The target is a bacterial cold-shock protein: MSGRFLTNSRRTGCVSIEPRGSEREEDRTLKERGLVKWFNAAKGYGFIQRDTGEDVFVHFTAIEMSGYRSLDEGTEVEYMLYQGPKGLLARDVIPAAVAVGD

The starting binder is a nanobody, numbered sequentially along its chain: EVQLVESGGGLVQPGGSLRLSCAASGRTDSINIEAWYRQAPGKGRELVAGIIMDFVIEYADSVKGRFTISRDNAKNTLYLQMNSLRPEDTAVYYCAAGRLDSGRIDMDDESMFSYWGQGTLVTVSS

Structure prediction before any mutation:
Amino acid sequence: MSGRFLTNSRRTGCVSIEPRGSEREEDRTLKERGLVKWFNAAKGYGFIQRDTGEDVFVHFTAIEMSGYRSLDEGTEVEYMLYQGPKGLLARDVIPAAVAVGD
Amino acid sequence: EVQLVESGGGLVQPGGSLRLSCAASGRTDSINIEAWYRQAPGKGRELVAGIIMDFVIEYADSVKGRFTISRDNAKNTLYLQMNSLRPEDTAVYYCAAGRLDSGRIDMDDESMFSYWGQGTLVTVSS
């Protein structure tokens, strides 16, 4: 009975180490740290303030977490800065202080 | 100063489609929120659809699934594609634009928008 261990193959597929070679230094992140200025959880958007003073718009779909895609005012986050056609946008937002909550 | 000019309104039968355009000119680089509003006879003006930062889109419940807002950055033009039109969609449609204040966002609040077009009439009638 087997189980056909389709589920087992994940360890070999995930251990594929060869592809990592192409994303090393060139992928060195341009992530910044900033503080959540405000975030409206009902609407799913808000602003992060850069340490240089500019405001960066953040939408909940840019937040890298499951279930609870919201940010608490005043918490520190890491994010990728993106220059959009109408202003600065955040992508790949990770709530550093909330994650540490411990 | 920003100038907004709507076009594309007209008479259409129920179930039909229209596409509204709003051409923006002037100092449009200061604009980062845009919306379509409408005012039916005897009613107040209401939000139809809005775009925040050319990214977040909001629709009034009455038009979800039937209307699509979009923007062409190269032409500096905002569009409203209206499908499955109904008699209650009859209204003067207005294009609105403004600069987002990072202190608050409320697309239903007309005061968020500093610039308004003259309006284009859409009549849905059999």

All structures and binding outcomes described here are computed predictions, not measurements.

## Trial 1: I105F

Under I105F, predicted affinity for the target holds about steady. In the binder's CDR3 loop, I105 rests against target W38, Y45 and F47. Phenylalanine keeps W38 and Y45 but loses F47. Meanwhile, binder S102 meets target D55 and binder D106 forms a salt bridge with target K43, which may offset the loss. The starting design remains the current lead.

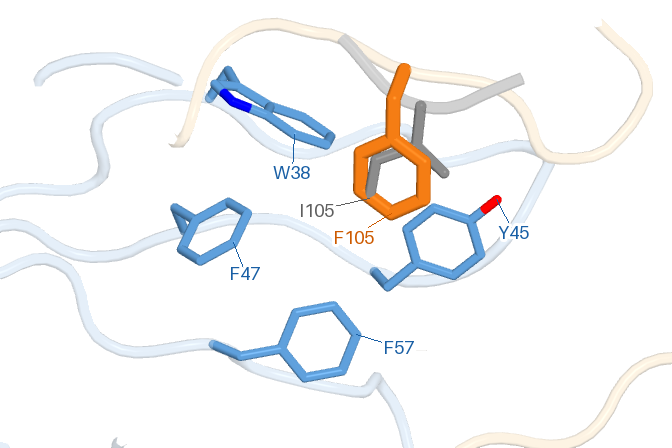
I105F near target W38, Y45, F47 and F57, with the old side chain gray, the new one orange and target residues blue. Throughout, dashed lines are the polar contacts of just the one model drawn; the description keeps to bonds found in a majority of the models.

## Trial 2: T28E+M53H

Grafting T28E+M53H onto the current lead greatly loosens its predicted grip. T28 in CDR1 only grazes target K86, whereas M53 in CDR2 lies against target F57, G87 and L89. The variant cannot be placed reliably, so its contacts are unknown. A polar histidine may suit that hydrophobic patch poorly, but the trial does not separate the two mutations.

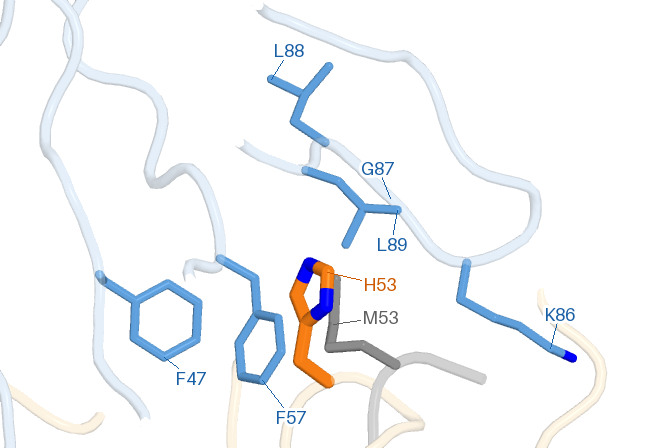
M53H with target F47, F57, K86, G87, L88 and L89.

## Trial 3: E58Y+R104E

For E58Y+R104E, the predicted verdict is an impaired binder. In the lead, CDR2 residue E58 makes a salt bridge with target K43 and a hydrogen bond to target Y45, while R104 in CDR3 brushes target W38. No dependable pose emerges for the variant. Tyrosine cannot supply the salt bridge, and glutamate reverses the charge at 104, so either could be responsible.

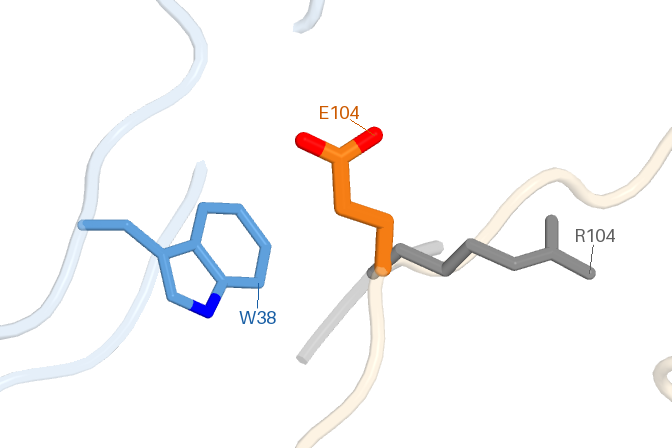
R104E beside target W38, with the variant laid onto the earlier design's pose.

## Trial 4: I105P

Under I105P, predicted affinity goes up. Proline gives up isoleucine's packing against target W38, Y45 and F47, keeping only a light touch on W38. The binder shifts: its D101 gains a backbone hydrogen bond to target W38 but nears the like-charged target D55, and its E58 loses the bond to target Y45.

These contacts do not obviously add up to a gain. Proline restricts the backbone and may favor a useful shape in this version of the loop. The variant becomes the current lead.

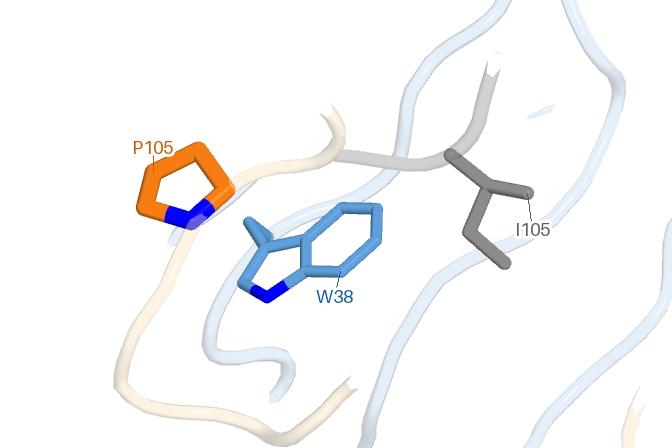
I105P beside target W38, with the old binder laid onto the new pose.

## Trial 5: R104L

Adding R104L to the current lead loosens its modelled grip. Binder R104 makes a backbone hydrogen bond to target W38, but leucine finds no lasting contact. Binder S102 also loses its backbone bond to target D55, and binder M53 leaves target L89. Leucine has the same backbone atoms as arginine, so the side chain probably matters by helping to position the loop.

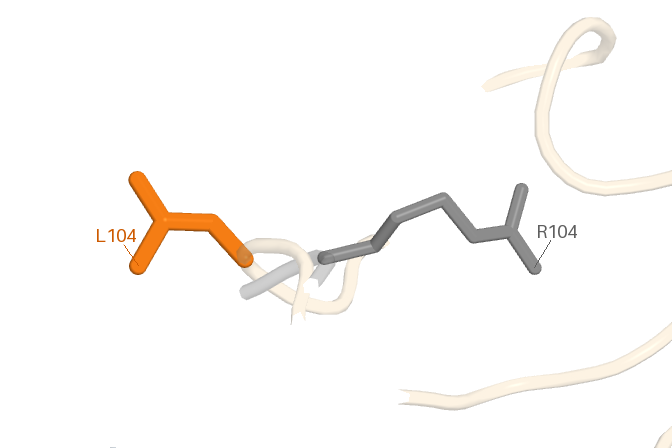
R104L, with no target residue close enough to draw.

## Trial 6: N32P+D101F

The N32P+D101F variant is predicted to be a weaker binder. CDR1 position 32 skims target K86 both before and after. At binder position 101, phenylalanine removes the charge near target D55, meets target F47 and moves the backbone bond from target W38 to K37.

That looks attractive locally, but the pose shifts. Binder S102 loses its packing against target K37 and its backbone bond to target D55, and binder V56 leaves target H59. These losses may outweigh the new aromatic contact, though neither mutation can be blamed alone.

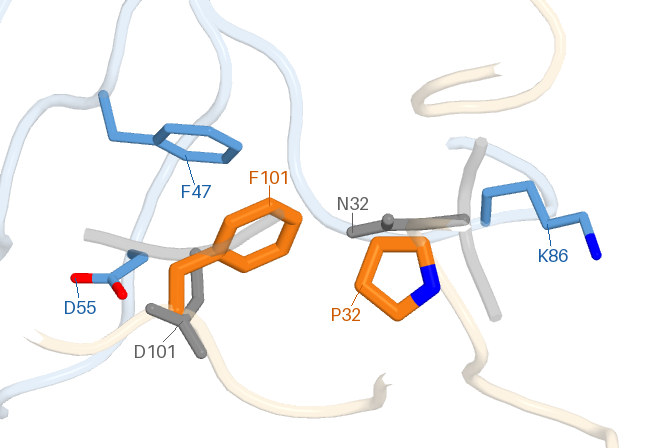
N32P+D101F with target F47, D55 and K86.

## Trial 7: D106R

Under D106R, computed affinity goes down. In CDR3, D106 sits against target W38 and hydrogen-bonds to target N40, while the longer, positive arginine holds neither. In the shifted pose, binder E34 gains a salt bridge with target K86, but CDR2 loses contacts with target F57, H59 and L89. The short aspartate may help anchor the wider interface.

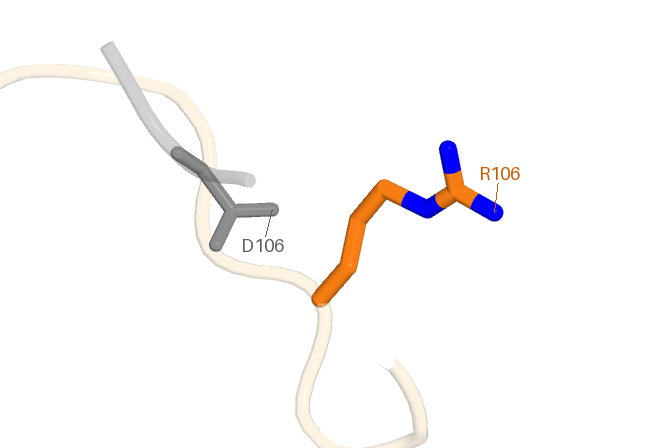
D106R, with the old binder laid onto the new pose and no target residue near enough to draw.

## Trial 8: D101S

Grafting D101S onto the current lead weakens its predicted hold. Removing a negative charge near target D55 might seem helpful, yet serine only brushes target W38 and F47 and lacks aspartate's backbone bond to W38. Neighboring binder S102 also loses its hydrogen bonding to target D55. Aspartate plausibly organizes this stretch of CDR3 well enough to repay some repulsion.

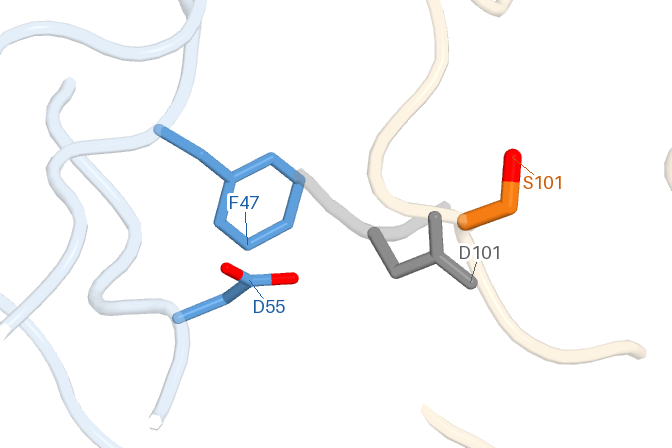
D101S with target F47 and D55.

## Trial 9: D106N+D108Y

For D106N+D108Y, the computed verdict is an impaired binder. Binder D106 engages target W38 and N40, and binder D108 grazes target K43, but neither replacement keeps a stable contact. The pose moves, and despite some new contacts elsewhere, binder I52 and V56 come off target F57. Asparagine is close to aspartate in shape, so charge may matter at 106, although the second mutation clouds that reading.

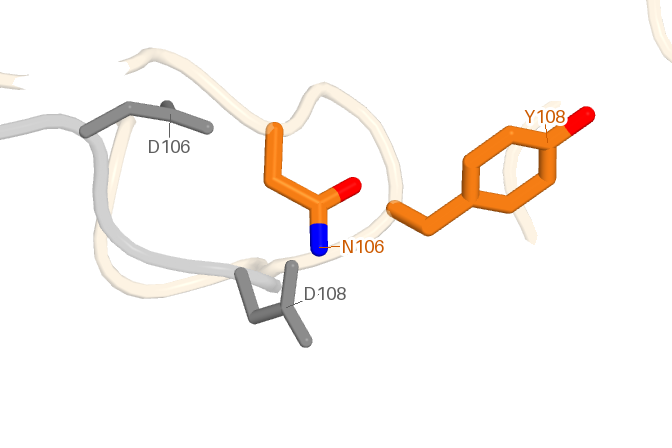
D106N+D108Y, with the old binder laid onto the new pose and no target residue within drawing range.

## Trial 10: S102N

Under S102N, expected affinity falls. Binder S102 nestles against target K37, F47 and D55, hydrogen-bonding to target W38 and D55. Asparagine sustains none of this, the pose shifts, and binder D101 loses its backbone bond to target W38. Both side chains are polar, so the likelier problem is that asparagine is too large for the space.

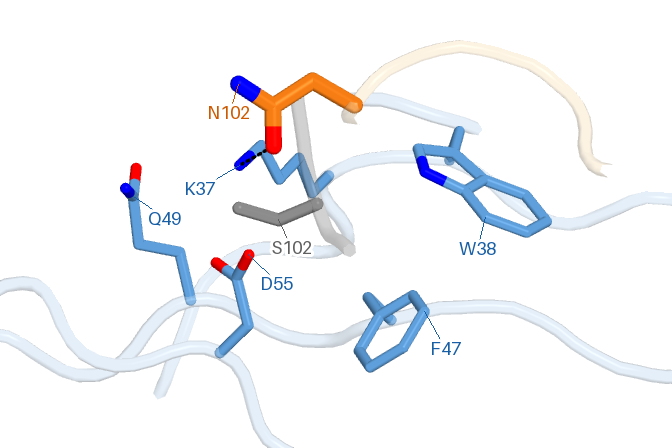
S102N with target K37, W38, F47, Q49 and D55.

## Trial 11: I52M+V56S

Putting I52M+V56S into the current lead sharply loosens its predicted grip. In CDR2, I52 lies against target Y45 and F57, and V56 against target F57 and H59. The variant has no trustworthy pose to inspect. Isoleucine and valine are compact, branched and hydrophobic, and a flexible methionine together with a small polar serine may cover these rings poorly.

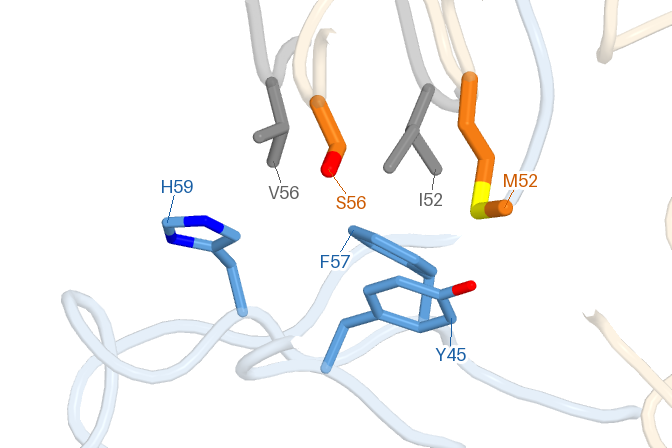
I52M+V56S with target Y45, F57 and H59.

## Trial 12: S102G+M107L

The S102G+M107L variant is predicted to be an improved binder. Glycine sheds serine's contacts with target K37, F47 and D55 but keeps the backbone bond to target W38. CDR3 position 107 has no persistent target contact with either side chain. As the pose shifts, binder E58 regains its bond to target Y45, binder M53 trades target K86 and L89 for F47, and binder F55 takes over from I52 on target F57.

Glycine's small size and backbone freedom may let the loop settle better, though an indirect effect of leucine cannot be excluded. Both mutations enter the current lead.

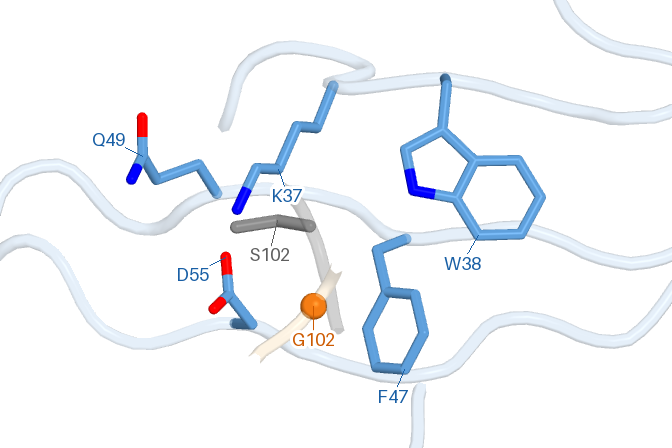
S102G with target K37, W38, F47, Q49 and D55.

## Trial 13: P105I

Under P105I, predicted affinity rises. In this lead, proline contacts target W38 and Y45, and isoleucine extends that packing to target F47. Binder G103 gains a backbone bond to target W38, and binder I52 returns to target F57 as binder F55 leaves it.

This reverses trial 4, yet both steps are predicted gains. The two backgrounds differ only by S102G+M107L, so the preferred residue at 105 appears to depend on its loop neighbors. Isoleucine is carried forward.

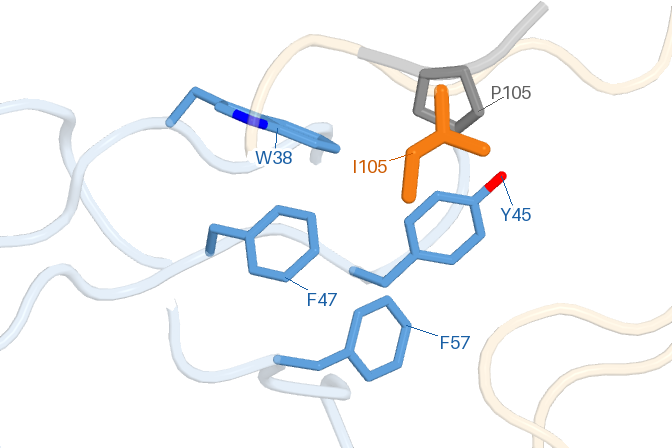
P105I with target W38, Y45, F47 and F57.

## Trial 14: F55I+G103S

Grafting F55I+G103S onto the current lead improves its modelled grip. In CDR2, F55 contacts only target H59, whereas the smaller isoleucine reaches target F57, H59 and L89. Serine at binder position 103 preserves glycine's backbone bond to target W38. Binder E58 adds packing against target K43, while binder V56 leaves target H59. A better hydrophobic fit at 55 is a plausible explanation, but neither mutation is tested alone. Both are kept.

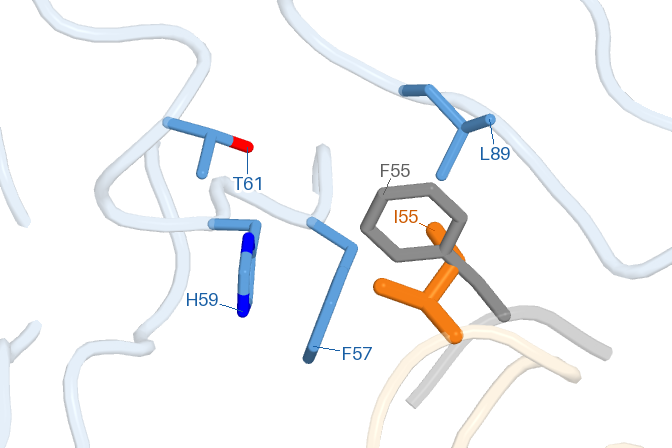
F55I with target F57, H59, T61 and L89.

## Trial 15: M53W

For M53W, the predicted verdict is a poorer binder. Tryptophan keeps methionine's contacts with target F57, K86 and G87, adds target F47 and L89, and hydrogen-bonds to the backbone of target L88. Binder N32, however, loses its bond to the backbone of target K86. The contacts do not readily explain the decline, a reminder that touching more of the target need not mean fitting it better.

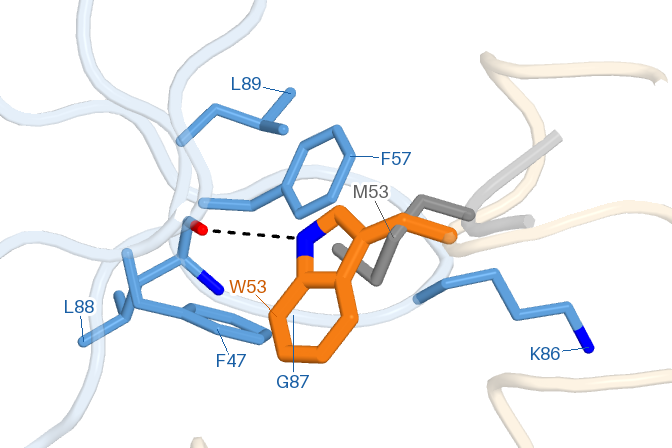
M53W with target F47, F57, K86, G87, L88 and L89.

## Trial 16: I52F+V56W

Under I52F+V56W, computed affinity drops steeply. Phenylalanine at 52 keeps target Y45 but loses target F57. Tryptophan at 56 exchanges target Y45 for F57, H59 and L89, and hydrogen-bonds to target T61. The binder shifts, its I55 comes off target F57 and H59, and its N32 loses the bond to target K86. The larger rings seem to displace a neighbor that already fits well.

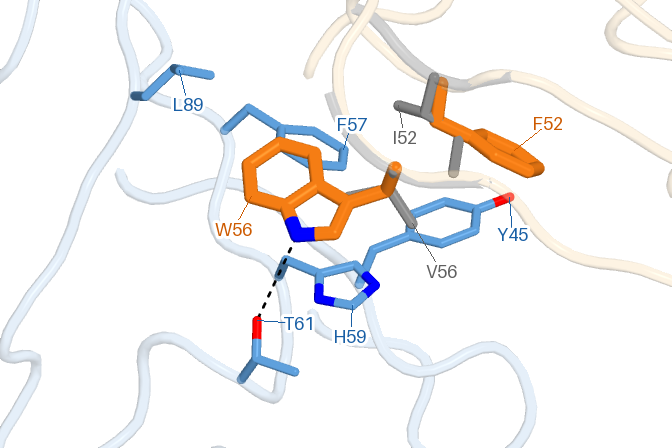
I52F+V56W with target Y45, F57, H59, T61 and L89, with the old binder laid onto the new pose.

## What the predictions favor

The best design is the lead from trial 14, which differs from the start by F55I+S102G+G103S+M107L and is predicted to bind far better, with a confidently modelled interface.

Its sequence is: EVQLVESGGGLVQPGGSLRLSCAASGRTDSINIEAWYRQAPGKGRELVAGIIMDIVIEYADSVKGRFTISRDNAKNTLYLQMNSLRPEDTAVYYCAAGRLDGSRIDLDDESMFSYWGQGTLVTVSS

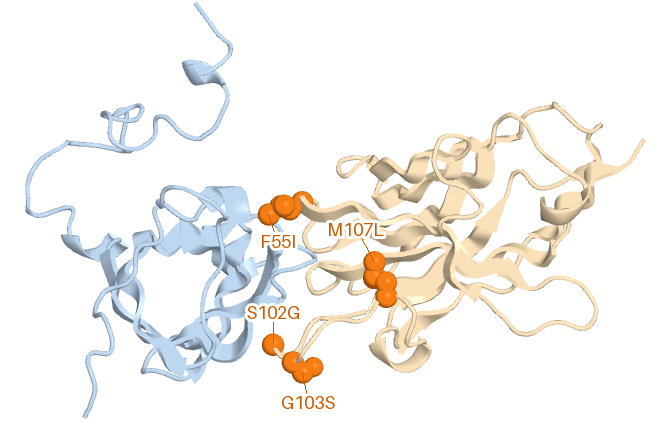
The whole final complex, with the target pale blue, the binder pale orange and side chains that differ from the start as orange spheres.

The predictions favor covering the aromatic face of the target's strands with moderately sized hydrophobic side chains. In CDR2, I52, M53, I55 and V56 together cover target Y45, F57, H59 and L89. In CDR3, L100 meets target F47, and I105 meets target W38 and Y45. Isoleucine outranks proline at 105 when S102G+M107L is present, but not before.

Near target W38, the favored binder has small residues, G102 and S103, that hydrogen-bond through their backbones. Polar contacts complete the interface: binder E58 pairs with target K43 and Y45, binder R104 lies against target W38 and forms a salt bridge with target E73, and binder I31 and N32 hydrogen-bond to target K86.

The predictions also favor keeping binder M53, D101, R104 and D106, since every variant replacing one of them fares worse. They argue against a larger side chain at binder position 102, and against exchanging the branched pair at 52 and 56 for either bulky rings or a flexible and polar combination.